Q: What is the starting design, and how does it sit on its target?

A: It is a nanobody against a bacterial YbbR-like domain-containing protein.

Target: MRVQTNDPDQPVTQIFVTANVLADIEVTPSLLRFGKDLSFAQVTVKSYVDAPVELREIRTDPHLKATVSAQAIPAHGEVVVSAELIKEKIPEFVKGHVGGLVEITTNLESMPTIHIPIWAQKP

Starting nanobody: QVQLVESGGGSVQAGGSLRLSCAASGSTSSLKTKAWFRQAPGKGREGVAVIGGDETYADAVKGRFTISQDNAKNTLYLQMNSLKPEDTAMYYCAAANFYFLLDLDRLKYVAQYWGQGTQVTVSS

The predicted pose of the binder on its target:
Amino acid sequence: MRVQTNDPDQPVTQIFVTANVLADIEVTPSLLRFGKDLSFAQVTVKSYVDAPVELREIRTDPHLKATVSAQAIPAHGEVVVSAELIKEKIPEFVKGHVGGLVEITTNLESMPTIHIPIWAQKP
Amino acid sequence: QVQLVESGGGSVQAGGSLRLSCAASGSTSSLKTKAWFRQAPGKGREGVAVIGGDETYADAVKGRFTISQDNAKNTLYLQMNSLKPEDTAMYYCAAANFYFLLDLDRLKYVAQYWGQGTQVTVSS
């Protein structure tokens, strides 16, 4: 039993002590990482739900573009979420790393929004 | 690796004041975003204030709470004035080694370091 949670409302110490509880949605790797020379990144979003999970609206920071490989995650299947870093839209005052978020709304009651963190190294 | 430890919580009557502190230790020179969150029983964790580029406050605390930092002491502060019973919550310090450009509540999904919290109780 595995717990992978995107829900910061739960106390961190409870999660670190736990036996794993199987989550409905798993993001691998857990964030979109843009290295020094990379403006493109992707993660796999896997569903453990017995029905398709609709992917409705994608919301991102102004410095990101994001797409999904399909409009639904098949039952026990997966989709790829791809993101492009738009370096020109990163504010000038940012001296180093910038974080951000890709959000995908769903029809899944247990996870109405999938939150995918991003981490980018600014050249 | 960074450790965050909150202090300064306690019980106070409505209208009173408290000052919370968050002491950071470890690799603290890289921290770019620092924030306070709170969670009342049975409620979701919500953003209170953030410093990292700009200072931003939740609407419910604007004009009453002030976030500040002392980089020499690696300490983040939350001055809470004109406290109300609705401010009763566990207060958490959070931080990240990157700038974050979205709204305060979304920071909870990307913050890298969290304290264990300090309780604030405001009685009427």

Structures and outcomes alike are computed, so every binding label comes from a predicted interface rather than a measurement. Numbering is sequential along each chain, not by an antibody scheme.

The binder's CDR3 loop makes most of the contact. Its Y99 forms backbone hydrogen bonds with target H97 and G99, while its F98, F100, L101 and Y109 cover neighbouring strand and loop residues. Binder Q39, R45 and K108 reach target P8 or D9. Each candidate is compared with the parent sequence, the best design so far.

Q: The binder substitution L102D would impair recognition of the target. True?

A: True, predicted recognition falls sharply, and no reliable pose emerges. Binder L102 rests against target D61 and L101. Aspartate probably trades that greasy contact for repulsion from D61.

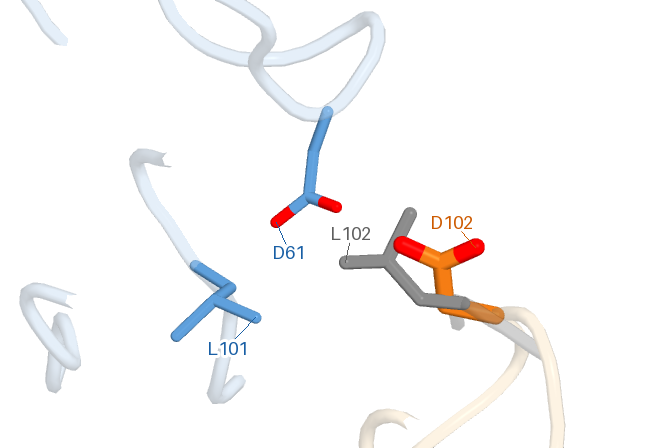
L102D is overlaid on the parent pose near target D61 and L101, with old side chain gray, new orange and target blue. These views use one predicted model apiece and draw its polar contacts as dashes; a bond that most other predictions lack is treated as absent in the text.

Q: Compared with the parent sequence, does Y99L improve binding?

A: No, predicted binding declines steeply, leaving the pose uncertain. Binder Y99 lies against target F93 and V94. Leucine could make the same backbone bonds, so it may fit this loop poorly in this parent.

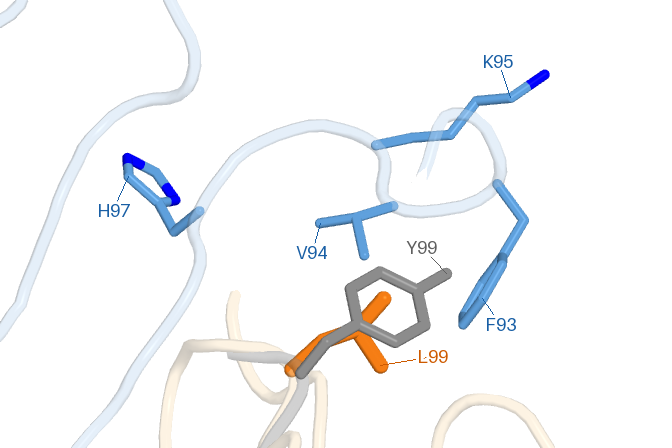
Y99L is shown with target F93, V94, K95 and H97.

Q: Is the combination F98L, Y99L, L101F and Y109R beneficial, detrimental or neutral?

A: Strongly detrimental in the prediction, with no dependable pose. It alters binder contacts with target W119, V94, P91 and H115 at once. Y99L already fares badly alone, so the others cannot be judged.

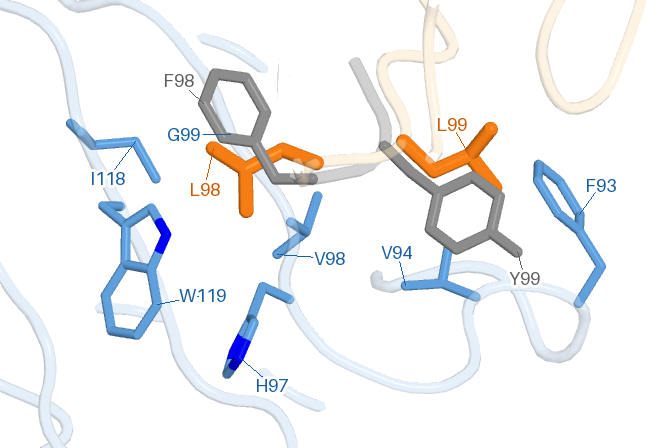
Y99L and F98L are overlaid on the parent pose near target F93, V94, H97 and W119.

Q: Would Y109R alone impair recognition?

A: Yes, predicted recognition is far poorer, and the binder finds no convincing placement. Its Y109 covers target P8, L101 and H115, a largely nonpolar patch that probably suits a ring better than a flexible, charged chain.

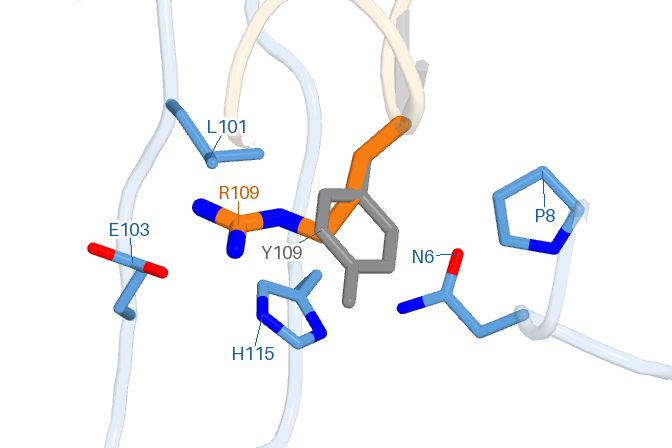
Y109R is overlaid on the parent pose near target P8, L101 and H115.

Q: Does L102G bind better than the parent?

A: Yes, predicted binding improves, and this candidate becomes the parent. Glycine gives up leucine's packing and only grazes target D61, but binder R106 gains a salt bridge to D61 and leaves the like-charged target R59. Binder Y99 adds contact with target K95 and G96, while binder Q39 and K108 lose their bonds to D9. Removing the side chain may let the loop settle better.

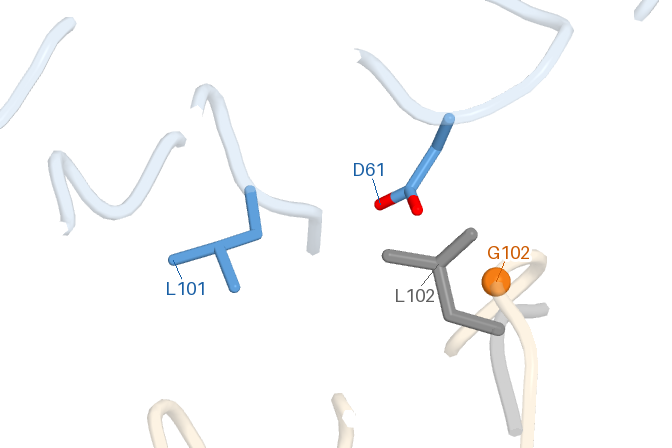
L102G is shown with target D61 and L101.

Q: Which label fits N97D: beneficial, detrimental or neutral?

A: Beneficial, as predicted, so it is carried forward. Binder N97 has no stable contact, whereas aspartate brushes target H97 and W119. Both rings can donate hydrogen bonds to a carboxylate, but such light contact does not establish the cause.

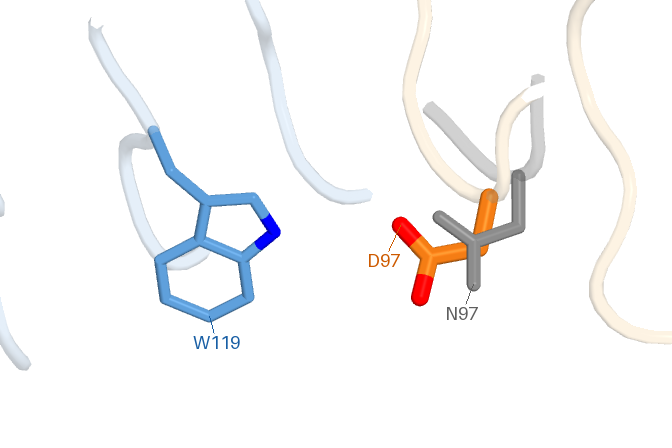
N97D is shown with target W119.

Q: Together, G53N, Y99R, L101T and Y109M would impair recognition. True?

A: True, the predicted loss is large and the pose unresolved. Binder G53, in CDR2, only skims target F93, but Y99, L101 and Y109 all provide packing, with L101 meeting target H63, P91 and V98. Charge or polarity at 99 and 101 may hurt, though no substitution is isolated.

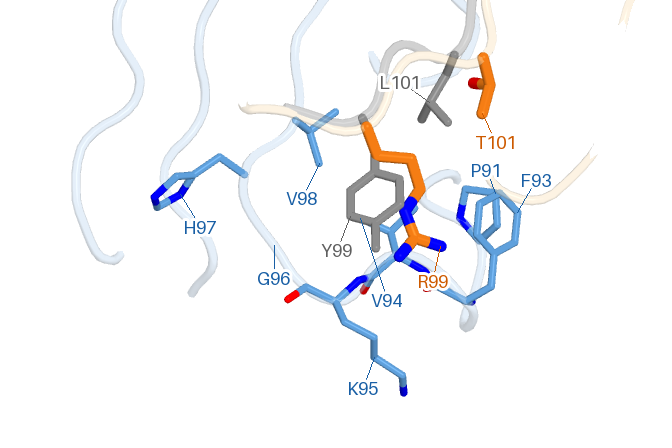
Y99R and L101T are overlaid on the parent pose near target P91, F93, V94 and V98.

Q: Does combining D97K, F98Y, L101W and Y109E improve binding?

A: No, predicted binding is much weaker, without a trustworthy pose. The candidate reverses a charge near target W119, adds a hydroxyl beside it, puts bulk against target P91 and V98, and brings an acid to target L101. Any of these could contribute.

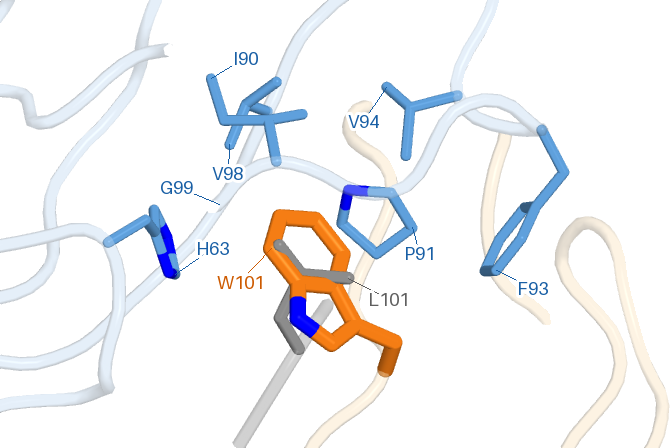
L101W is shown with target H63, I90, P91 and V98.

Q: Is R106Y beneficial, detrimental or neutral?

A: Very detrimental, by prediction. Binder R106 forms salt bridges with target D61 and E103 and a hydrogen bond to the backbone of target L101. Tyrosine keeps the packing but replaces those bonds with hydrogen bonds to target R59 and E103. A rigid, neutral ring may sit poorly among these charges.

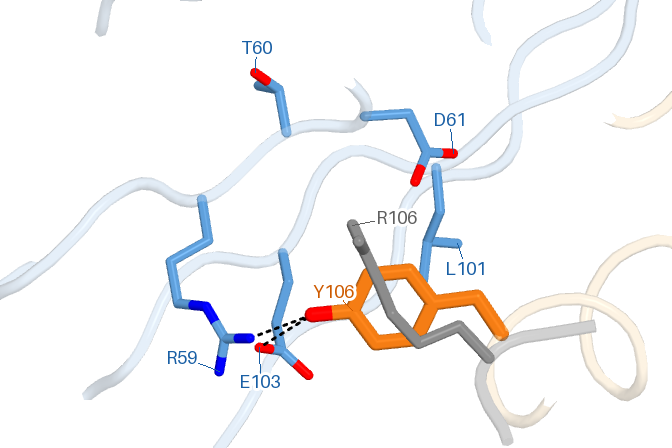
R106Y is shown with target R59, D61, L101 and E103.

Q: Would Y109L impair recognition?

A: Yes, predicted recognition declines. Leucine still meets target L101 and H115, and binder D103 gains a salt bridge to target R59, but binder V110 loses contact with target P117. Nonpolar character alone seems not to replace tyrosine's broad ring.

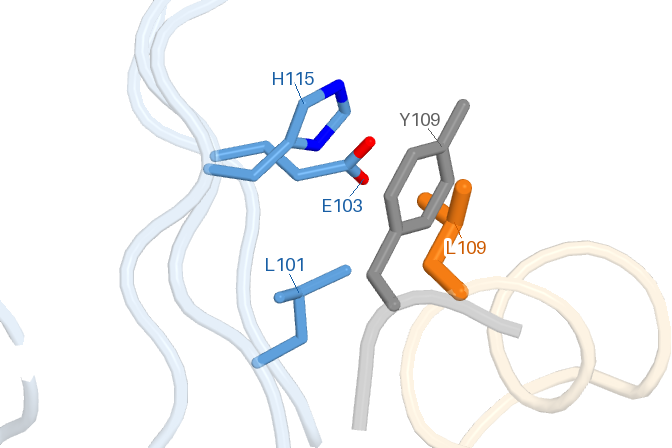
Y109L is shown with target L101, E103 and H115.

Q: Compared with the parent, does F100W improve binding?

A: Yes, binding is predicted to improve, making this the parent. Binder F100 covers target G100, while tryptophan spans both G99 and G100. Glycines leave the strand's backbone exposed, which plausibly suits a wider ring. Binder D97 also gains a hydrogen bond to target W119, although contacts with target G96 and H63 are lost.

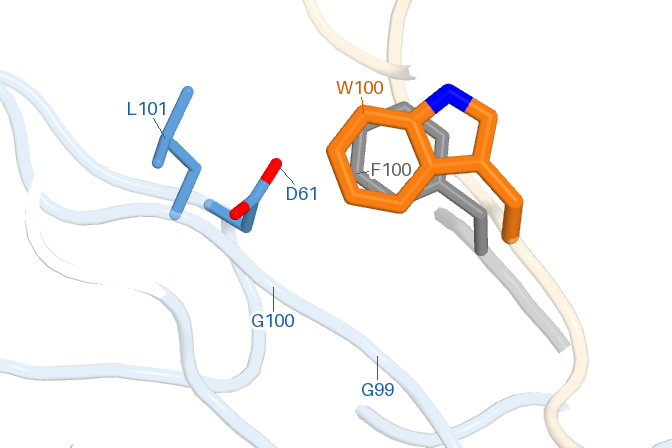
F100W is shown with target G99 and G100.

Q: Which label fits Y99I, D103E, R106G and V110A together?

A: Beneficial in the prediction, and all are carried forward. Binder I99 keeps the backbone bonds and contact with target V94 but lets go of F93 and K95. Binder E103 now grazes target D61, G106 gives up arginine's salt bridges, and A110 retains only a light touch on target P117. Meanwhile binder L101 gains target H63 and I90, and binder Y109 hydrogen-bonds to target H115.

No single substitution earns the credit, but neither tyrosine at 99 nor arginine at 106 is indispensable. Isoleucine's preference for strands might explain why it is accepted where leucine is not, though the surrounding sequences differ.

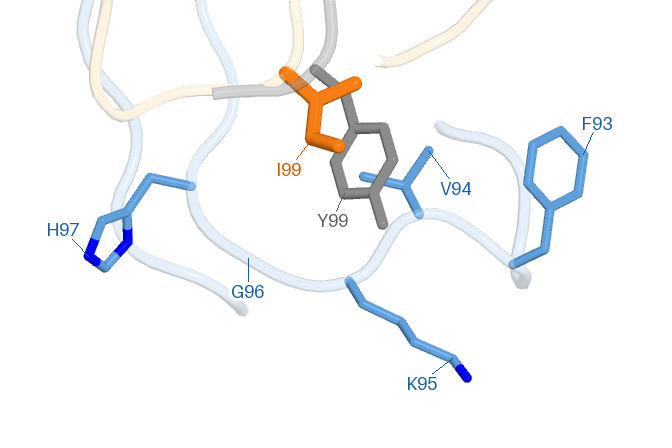
Y99I is shown with target F93, V94, K95 and H97.

Q: D97Q would impair recognition. True?

A: True, predicted recognition drops. Aspartate's hydrogen bond to target W119 gives way to faint contact with target H97 and W119, even as binder Q112 gains packing on W119. With asparagine also trailing aspartate, a carboxylate appears to suit this spot better than an amide.

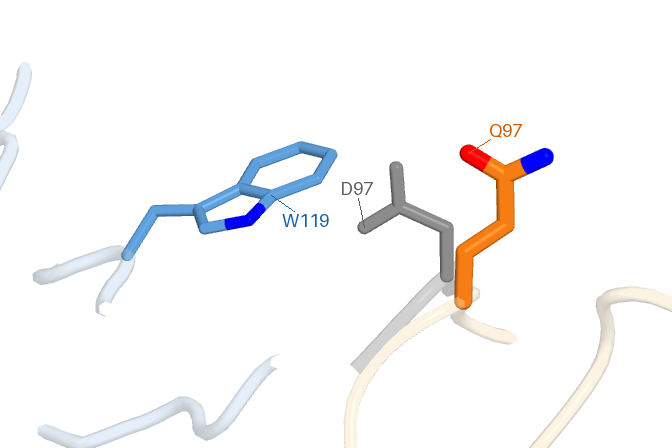
D97Q is shown with target W119.

Q: Does F98H bind better than the parent?

A: No, predicted binding declines. Histidine keeps phenylalanine's contacts with target H97, V98, G99 and W119 and adds a hydrogen bond to the G99 backbone. The contacts alone do not explain the loss, though burying a more polar ring may be costly.

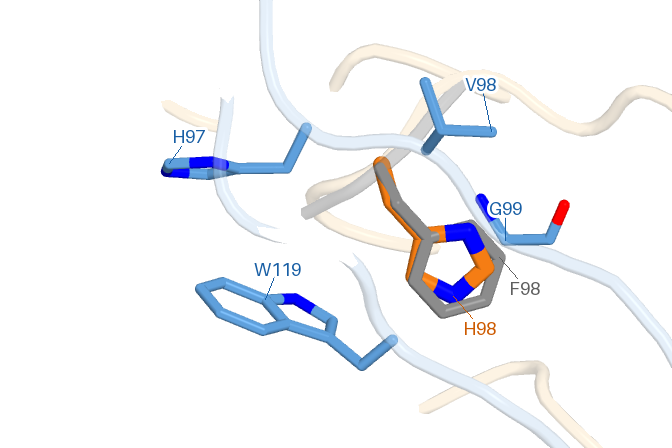
F98H is shown with target H97, V98, G99 and W119.

Q: Is F98L alone beneficial, detrimental or neutral?

A: Detrimental, as modelled. Leucine still touches target H97 and G99 but loses V98 and W119, and binder D97 loses its hydrogen bond to W119. Taken with histidine, this suggests the site wants a side chain that is both aromatic and nonpolar.

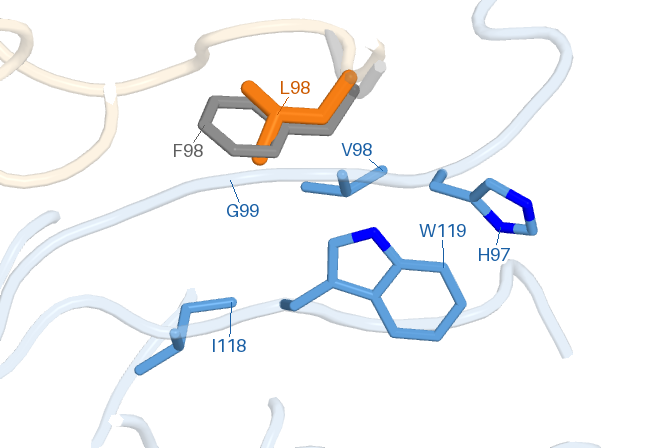
F98L is shown with target H97, V98, G99 and W119.

Q: Would Q112I impair recognition?

A: Yes, the prediction is for poorer recognition. Binder Q112 lightly touches target W119, while isoleucine makes no lasting contact. So small a change in contact leaves the decline largely unexplained.

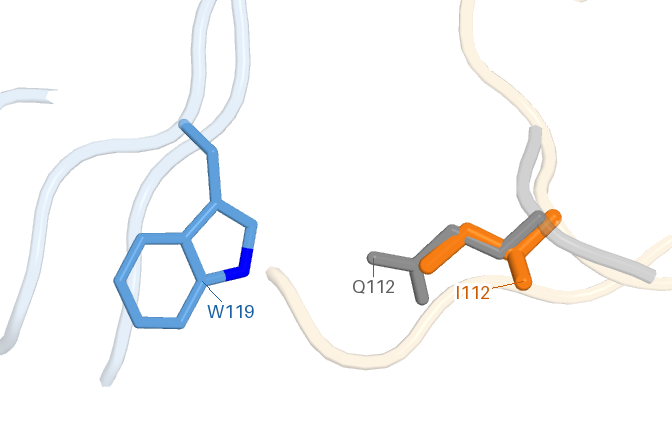
Q112I is shown with target W119.

Q: Compared with the parent, does L101I improve binding?

A: No, binding is expected to weaken. Both side chains meet target H63, I90, P91 and V98, so the contacts offer no explanation. Isoleucine branches closer to the backbone and may fit this pocket less well.

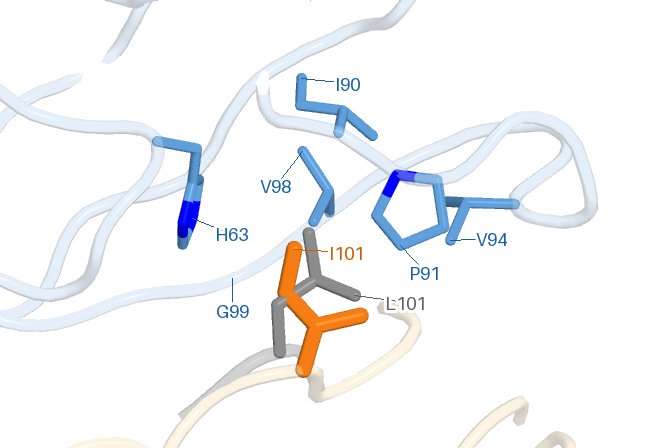
L101I is shown with target H63, I90, P91 and V98.

Q: Is G102Q beneficial, detrimental or neutral?

A: Severely detrimental in the prediction, with no settled pose. Binder G102 only just reaches target D61. Since glycine beats leucine, and both aspartate and glutamine fare very badly, the site seems cramped and especially unwelcoming to polar side chains.

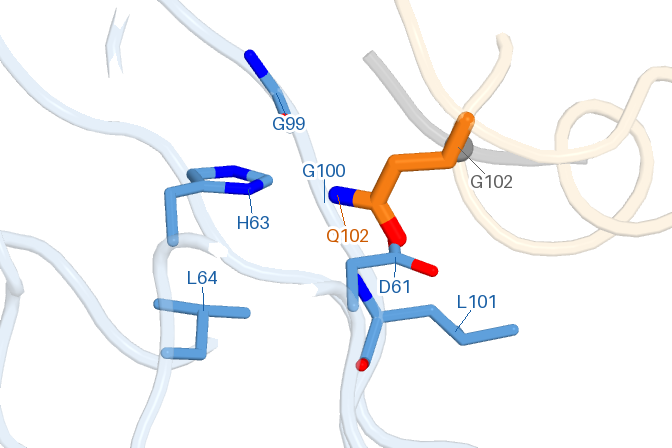
G102Q is overlaid on the parent pose near target D61, H63 and L101.

Q: Which design comes out best overall?

A: The one carrying N97D, Y99I, F100W, L102G, D103E, R106G and V110A. Its predicted binding is far better than the starting design's, and its interface is modelled with confidence.

Final nanobody: QVQLVESGGGSVQAGGSLRLSCAASGSTSSLKTKAWFRQAPGKGREGVAVIGGDETYADAVKGRFTISQDNAKNTLYLQMNSLKPEDTAMYYCAAADFIWLGELDGLKYAAQYWGQGTQVTVSS

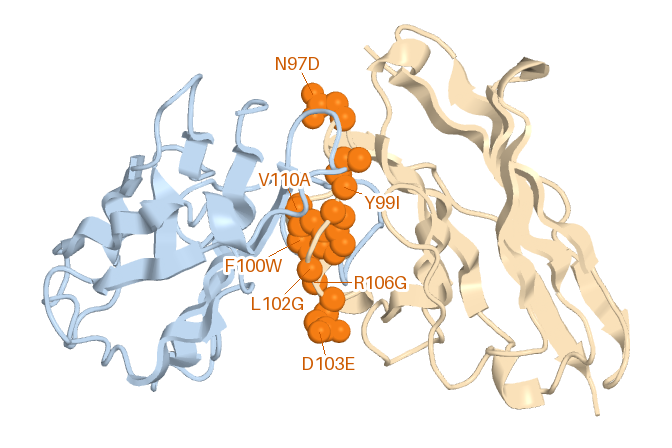
The final complex has the target in pale blue, the binder in pale orange and side chains differing from the start as orange spheres.

Q: What does this target want from a binder?

A: The predictions favor a CDR3 that pairs its backbone with target H97 and G99 and covers the surrounding surface with nonpolar side chains. Binder positions 97 to 101 and 109 carry the interface.

They favor aspartate at 97 to hydrogen-bond with target W119, phenylalanine at 98 against the same ring, and isoleucine or tyrosine at 99 beside target V94. Tryptophan at 100 suits the target's exposed glycines, leucine at 101 fits among target H63, I90, P91 and V98, and tyrosine at 109 covers target L101 and H115. Glycine is preferred at 102.

They disfavor polar side chains at 102, amides at 97, histidine or leucine at 98, isoleucine at 101 or 112, tyrosine at 106, arginine or leucine at 109 and, at least in the starting design, leucine at 99. Fit along the strand appears to matter more than salt bridges around its edges.